Q: What is the target, and where does the binder sit on it?

A: It is an XRE-family helix-turn-helix domain from a DNA-binding transcriptional regulator of Coprobacillaceae. The site is mostly helical and rich in lysine and arginine. A 69-residue minibinder meets it with its first two helices and the loop between them. All structures and binding changes discussed here are computational predictions, not observations.

Q: Here is the target sequence: MYNNFNLRIGQYLKNARKKNGLTQEELGKMIGKSKAWYVDIERGKNNLYFSDAKSLCEALNIDINELAKYAGGNDFHPKK

And here is the starting binder: MSKEEKKELKRLKSLAEQIYEESKDYADNDAFDLLVKVIIDPEKYSLEKLKEIIEKALKALEEMKAAKQ

Structure prediction before any mutation:
Amino acid sequence: MYNNFNLRIGQYLKNARKKNGLTQEELGKMIGKSKAWYVDIERGKNNLYFSDAKSLCEALNIDINELAKYAGGNDFHPKK
Amino acid sequence: MSKEEKKELKRLKSLAEQIYEESKDYADNDAFDLLVKVIIDPEKYSLEKLKEIIEKALKALEEMKAAKQ
Repeated sequence: MYNNFNLRIGQYLKNARKKNGLTQEELGKMIGKSKAWYVDIERGKNNLYFSDAKSLCEALNIDINELAKYAGGNDFHPKK
Repeated sequence: MSKEEKKELKRLKSLAEQIYEESKDYADNDAFDLLVKVIIDPEKYSLEKLKEIIEKALKALEEMKAAKQ
């Protein structure tokens, strides 16, 4: 089963990857990982560990703190 | 939310997860991207909207399966 933290990480990475004009295979190669490994991360199937998150954020030119904030679900708490 | 609506929401969420898992063997599609949003926060949507999103994703999956055999 999927968890929301991993699914949200995948959403964020997919959006950033597409903005960089990269295929899943290309991005995996940039950080020394297989296409299959990256696909599982992007789909929210596997946990993304900090060292790999750092590599991906560097490759995609995104802020790891913003990725972590998005994945924590800050915008899911309705105030009302 | 009534007991019956809550039961239906759980059923729809589970169905969305099944379709999403099955989609892993096929190309990207906006229908699957929207399905992820449903899985993350199904209560954000009406039951009618959930069914619509799921039906579109299922249709996309079935079409891709037919093309691939």

What holds them together?

A: On binder helix 1, Y20, E21, S23 and K24 gather around target Y2, R43 and K45. Binder D28 in the loop forms salt bridges with target K14 and K18, and D33 on helix 2 also pairs with K14. Further along that helix, V36, I39 and I40 cover target L7.

Q: Trial 1 changes the binder's Y to H at position 20 and K to T at position 37. What happens?

A: Computed binding goes down sharply. Y20 rests against target Y2 and R43 and makes two hydrogen bonds with R43, whereas K37 on helix 2 only grazes target Q11. The variant cannot be placed reliably, so its contacts are unknown. Losing the larger ring is a plausible cause, but neither replacement is tested alone.

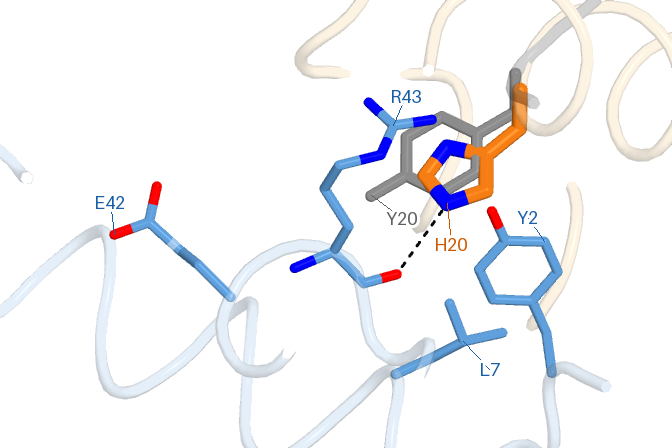
Y to H at position 20 near target Y2, L7, E42 and R43, with the old side chain gray, the new one orange and target residues blue. In every panel, a dashed line is a polar contact in that particular model; a bond that most other predictions lack is treated as absent in the text.

Q: Trial 2 makes E to D at position 17 and I to K at position 39. How does it fare?

A: Predicted affinity falls steeply. On helix 1, the shorter D17 loses a faint contact with target M1 and Y2. K39 still lies against target L7, but binder V36 comes away from L7 and Q11. A charge may suit this hydrophobic patch poorly, even though binder D30 gains a salt bridge to target K18.

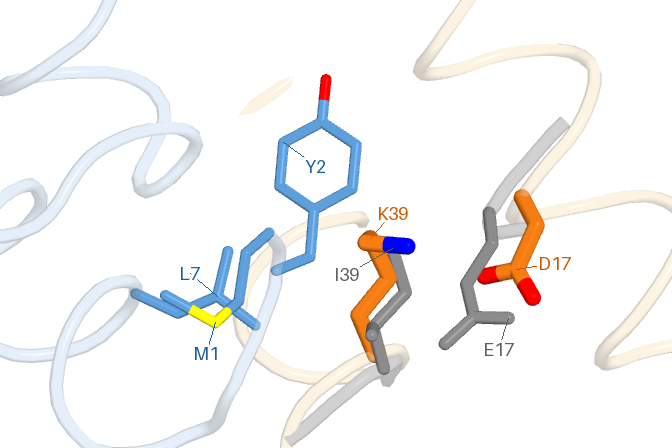
I to K at position 39 and E to D at position 17, with target M1, Y2 and L7.

Q: What about trial 3, D to R at position 28 and I to A at position 40?

A: It is far inferior by the score, with no dependable binding arrangement. Arginine puts a positive charge where D28 pairs with two target lysines, and alanine removes most of a side chain that fits against target N4, L7 and R8. Either could be responsible.

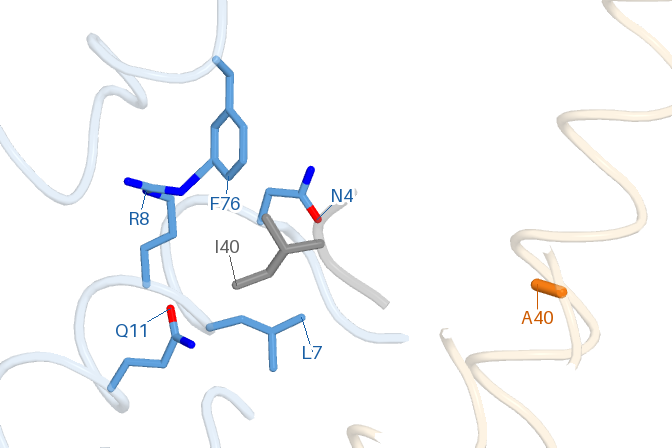
I to A at position 40, overlaid on the earlier design's pose, with target N4, L7, R8 and Q11.

Q: Trial 4 pairs I to A at position 40 with E to S at position 17. The result?

A: Computed binding goes down a long way. A40 keeps the backbone hydrogen bond to target N4 and still touches L7, but no longer packs against N4 or R8. Binder D41 gains a salt bridge to R8, and S17 just brushes target Y2. Lost bulk at position 40 seems the likelier cause.

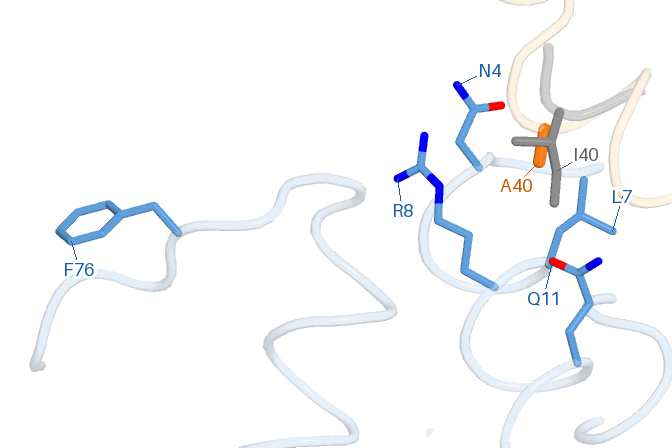
I to A at position 40, with target N4, L7, R8, Q11 and F76.

Q: Trial 5 makes K to R at position 24 and D to P at position 30. What follows?

A: Predicted affinity rises, and this becomes the best design so far, carrying both replacements forward. K24 lies against target R43, close to the like charge of K45. R24 keeps the R43 contact and forms a salt bridge with target D40, a good partner for its guanidinium group. Position 30 on helix 2 has no lasting target contact either way, though proline might contribute through the binder's shape.

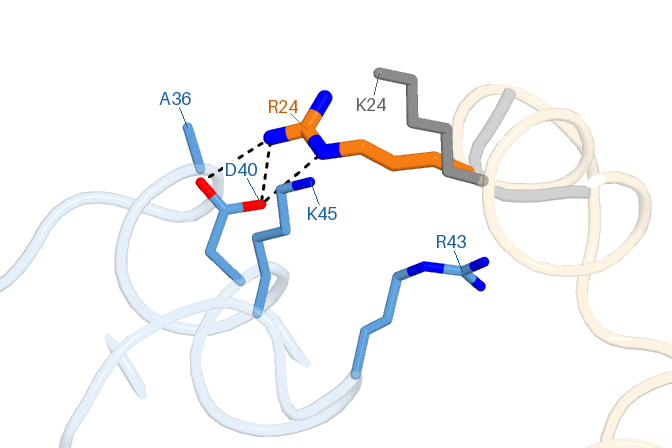
K to R at position 24, with target A36, D40, R43 and K45.

Q: And trial 6, E to I at position 21 and I to V at position 40?

A: By the score it is far inferior, and its placement is uncertain. Isoleucine cannot reproduce E21's hydrogen bond to target Y2 or its salt bridge to K45, while valine offers less surface to target N4, L7 and R8. Both losses may matter.

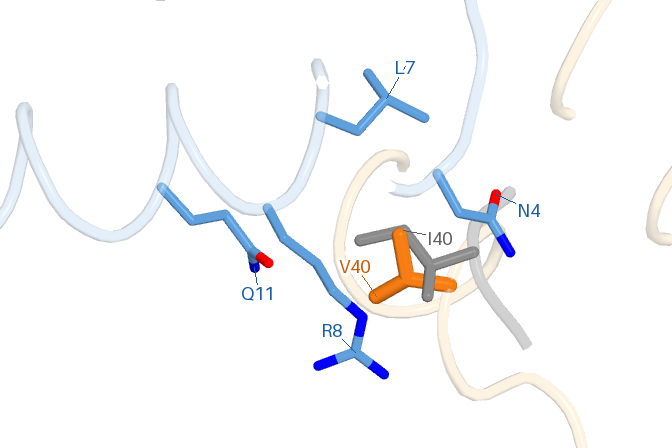
I to V at position 40, with target N4, L7, R8 and Q11.

Q: Trial 7 makes S to W at position 23 and D to Q at position 28. What is predicted?

A: Computed binding goes down heavily, and no trustworthy complex emerges. The small S23 hydrogen-bonds to target R43, where tryptophan may not fit. Glutamine also lacks the charge that D28 presents to target K14 and K18.

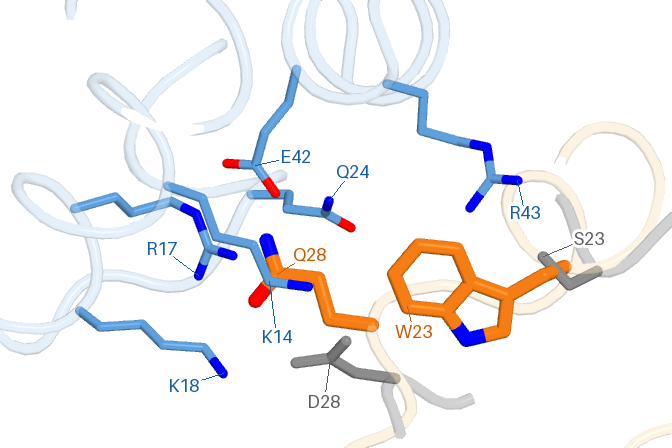
D to Q at position 28 and S to W at position 23, overlaid on the earlier pose, with target K14, K18 and R43.

Q: How does trial 8 do, with Y to F at position 20 and E to I at position 21?

A: Predicted affinity falls greatly. The replacements strip polar groups from neighbors that bond to target R43, Y2 and K45. The new contacts cannot be read with confidence, but hydrophobic surface alone seems insufficient here.

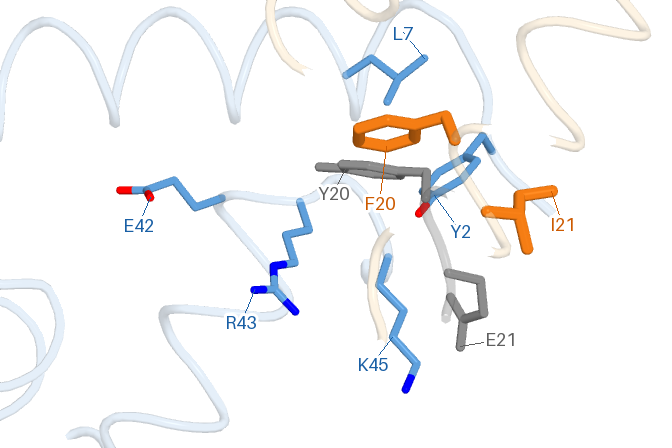
Y to F at position 20 and E to I at position 21, with target Y2, R43 and K45.

Q: Trial 9 combines Y to F at position 20 with E to K at position 17. What then?

A: The variant is far inferior by the score. F20 keeps the ring packing and its own backbone hydrogen bond, but without the hydroxyl it loses the bond to target R43's backbone. E17 rests against target Y2 in the best design so far, while K17 hardly reaches it. Binder I40 also shifts its packing from target N4 to Q11. The hydroxyl probably matters, although added positive charge could also hurt.

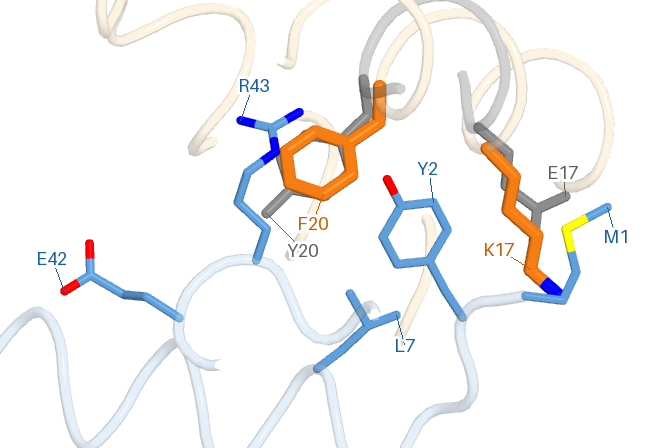
Y to F at position 20 and E to K at position 17, with target M1, Y2 and R43.

Q: Trial 10 makes A to S at position 27 and V to P at position 36. How does it fare?

A: Computed binding goes up, and both replacements join the best design so far. In the loop, A27 has no stable contact, but S27 hydrogen-bonds to target Q24, lies against R43 and bonds to K14 through its backbone. Binder D28 trades target K14 for R17 and meets Q24, though it nears the like charge of E42. P36 keeps target Q11 but gives up L7. The richer loop network may explain the gain, yet neither replacement can be credited alone.

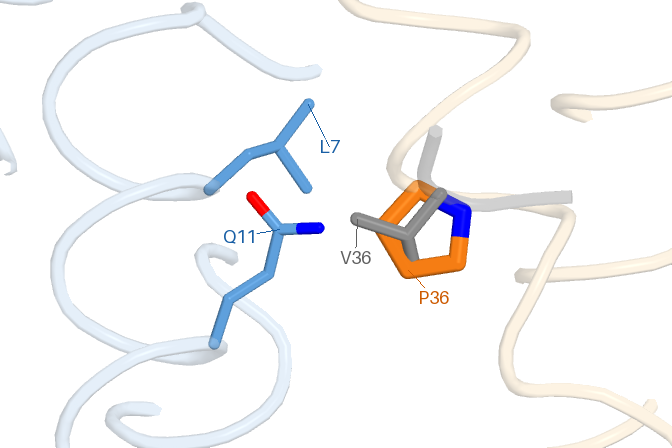
V to P at position 36, with target L7 and Q11.

Q: What of trial 11, K to D at position 37 and L to I at position 50?

A: There is a large fall in predicted affinity. D37 turns a glancing contact with target Q11 into a hydrogen bond, and position 50 on helix 3 stays out of the interface. The contacts do not explain this result.

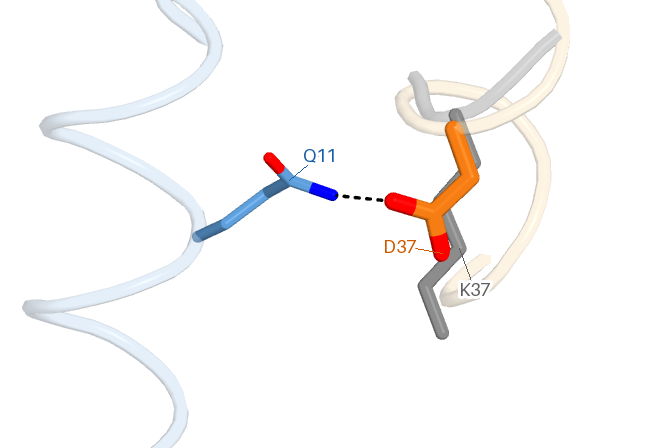
K to D at position 37, with target Q11.

Q: Trial 12 makes E to D at position 21 and R to Y at position 24. The outcome?

A: It is inferior by the score. D21 preserves the bonds to target Y2 and K45. Y24 lies against target V39, R43 and K45, but offers target D40 a hydrogen bond in place of a salt bridge. The extra packing may not repay the lost charge pair.

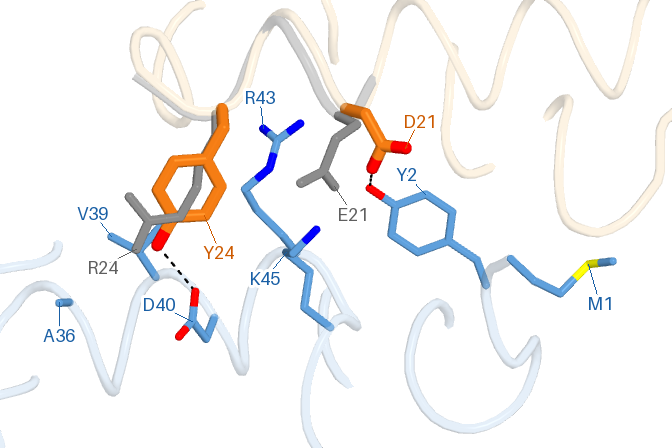
R to Y at position 24 and E to D at position 21, with target Y2, D40, R43 and K45.

Q: And trial 13, Y to F at position 26 with K to D at position 37?

A: Computed binding is about unchanged, and neither replacement is kept. Loop position 26 has no settled target contact before or after, and D37 again hydrogen-bonds to target Q11. Since D37 is tolerated here, the drop in trial 11 may stem from position 50, perhaps through the binder's own fold.

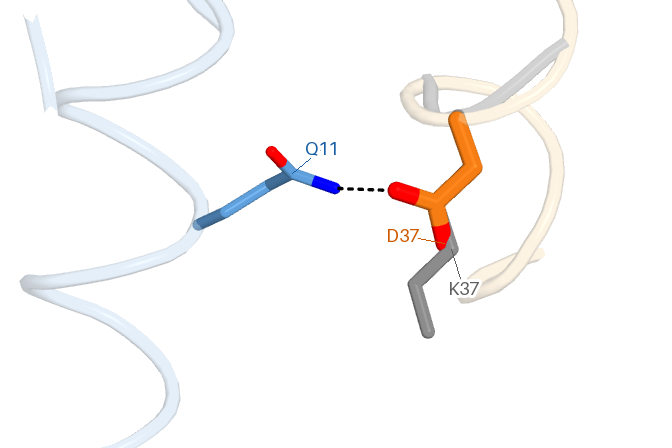
K to D at position 37, beside target Q11.

Q: Trial 14 makes D to S at position 33 and I to M at position 40. What happens?

A: Predicted affinity falls. S33 loses the salt bridge to target K14, while M40 retains isoleucine's contacts with target N4, L7 and R8. That points toward the missing charge, although flexible methionine may carry its own cost.

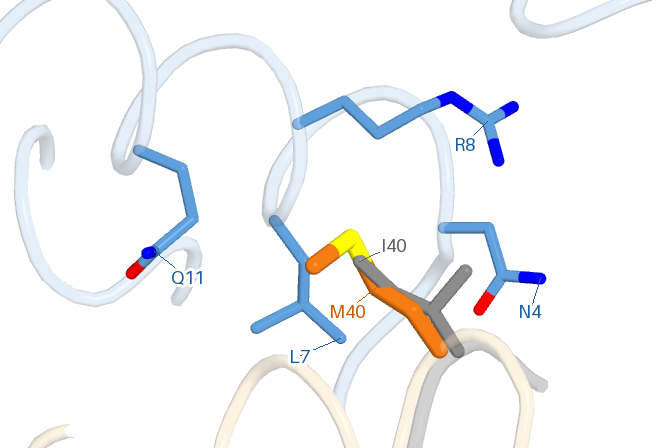
I to M at position 40, with target N4, L7, R8 and Q11.

Q: How about trial 15, D to L at position 33 and K to N at position 37?

A: Computed binding goes down. N37 hydrogen-bonds to target Q11, but L33 merely skims K14. The binder loop also loosens, with S27 losing target Q24 and R43, and D28 losing R17. This again suggests that an acid suits position 33.

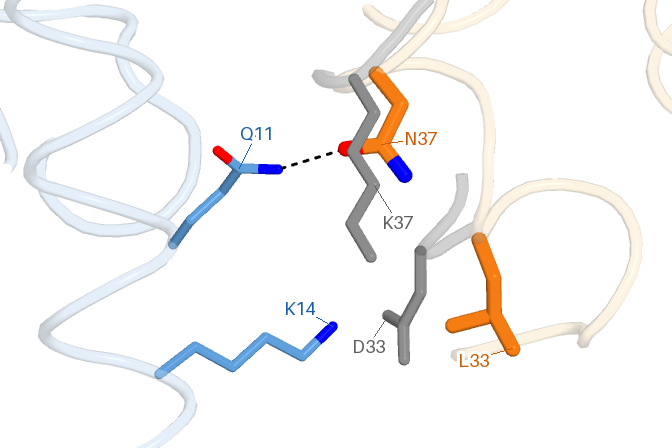
K to N at position 37 and D to L at position 33, with target Q11 and K14.

Q: Trial 16 makes E to Q at position 17 and E to K at position 21. What is the effect?

A: Predicted affinity falls sharply. Q17 loses a light touch on target Y2. K21 lies against Y2 but has neither the hydrogen bond to it nor the salt bridge to target K45. Binder R24 and S27 shed contacts too. Removing two acids and adding a base probably suits this positive surface badly.

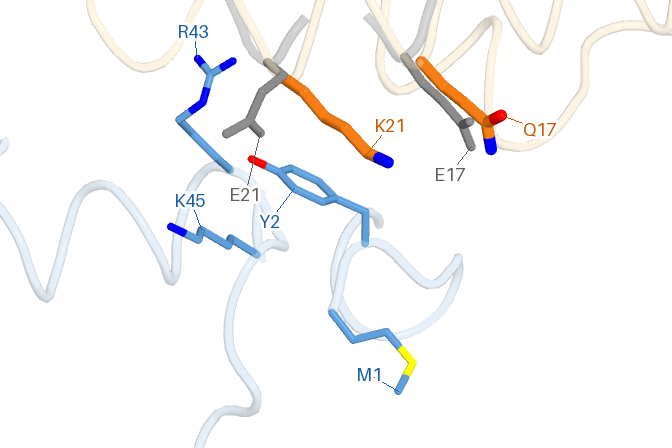
E to K at position 21 and E to Q at position 17, with target Y2, R43 and K45.

Q: And trial 17, P to A at position 36 and I to L at position 40?

A: It is far inferior by the score, with no reliable docking. P36 sits against target Q11, and I40 against N4, L7 and R8. Leucine matches isoleucine in size but branches differently, so shape may matter, as may losing proline's rigidity.

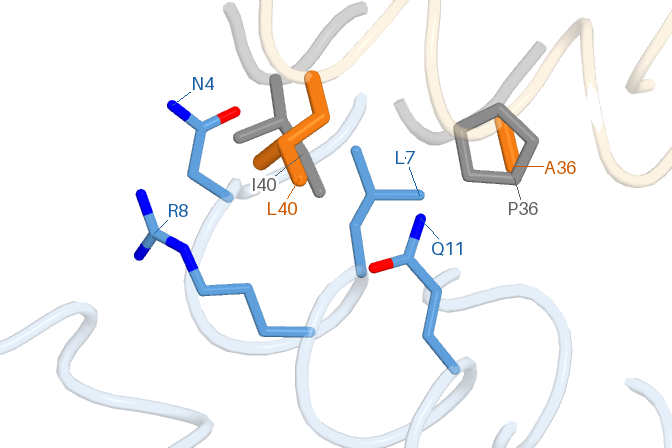
I to L at position 40 and P to A at position 36, with target N4, L7, R8 and Q11.

Q: Trial 18 makes R to E at position 24 and D to S at position 33. How does it do?

A: Computed binding goes down steeply, leaving the binder's position unresolved. The old residues form salt bridges with target D40 and K14. Neither replacement can keep its bridge, and E24 would probably repel target D40.

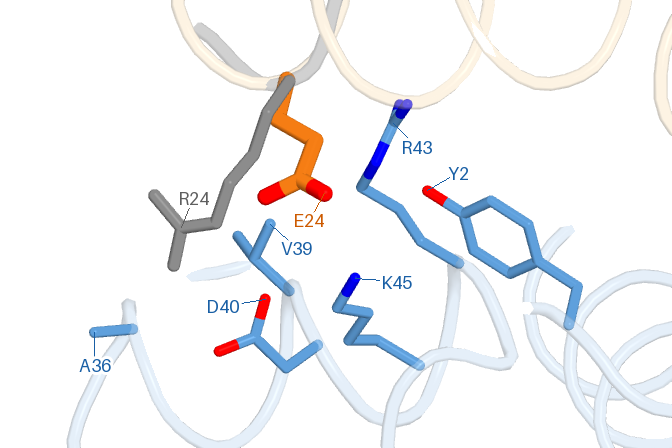
R to E at position 24, overlaid on the earlier pose, with target V39, D40, R43 and K45.

Q: What about trial 19, R to F at position 24 and I to M at position 40?

A: Predicted affinity falls a long way. F24 settles against target Y2, R43 and K45, with a backbone hydrogen bond to R43, but leaves target V39 and D40. Binder S27 and D28 lose their hold on target Q24. M40 keeps the existing contacts, so the loss of arginine is the stronger suspect.

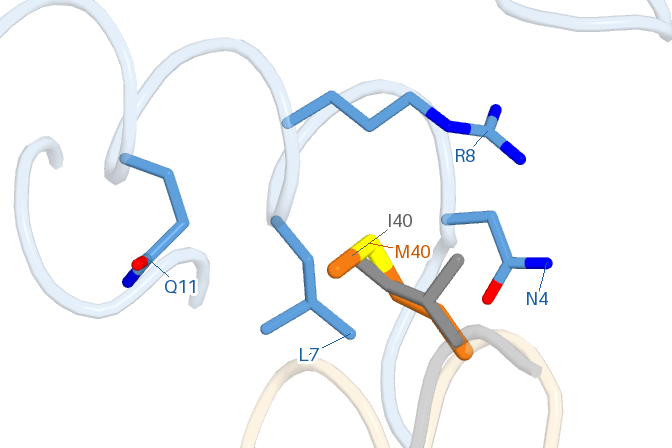
I to M at position 40, beside target N4, L7, R8 and Q11.

Q: Which design is best overall?

A: The one from trial 10, which is far superior to the start by the score and has a confidently predicted interface. It carries K to R at position 24, A to S at position 27, D to P at position 30 and V to P at position 36.

Its sequence is: MSKEEKKELKRLKSLAEQIYEESRDYSDNPAFDLLPKVIIDPEKYSLEKLKEIIEKALKALEEMKAAKQ

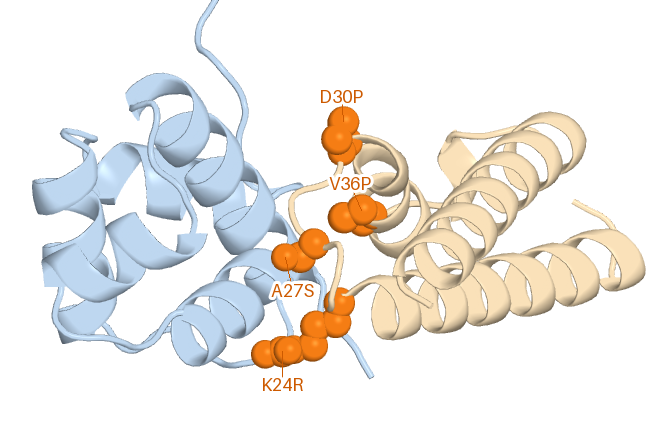
The whole final complex, with the target pale blue, the binder pale orange and side chains that differ from the start as orange spheres.

Q: So what does this target want from a binder?

A: On helix 1, the predictions favor tyrosine at 20 for packing and hydrogen bonding with target R43, an acid at 21 for target Y2 and K45, a small polar residue at 23, and arginine at 24 to reach target D40. They favor serine at 27 beside target Q24, and acids at 28 and 33 facing target R17, K18 and K14. On helix 2, they favor proline at 36 against target Q11 and isoleucines at 39 and 40 over target L7.

Because the replacements come in pairs, each preference is an inference. Taken together, the predictions favor designs that avoid removing or reversing those paired charges, dropping the hydroxyl at 20, putting a charge at 39, or shrinking or reshaping the side chain at 40.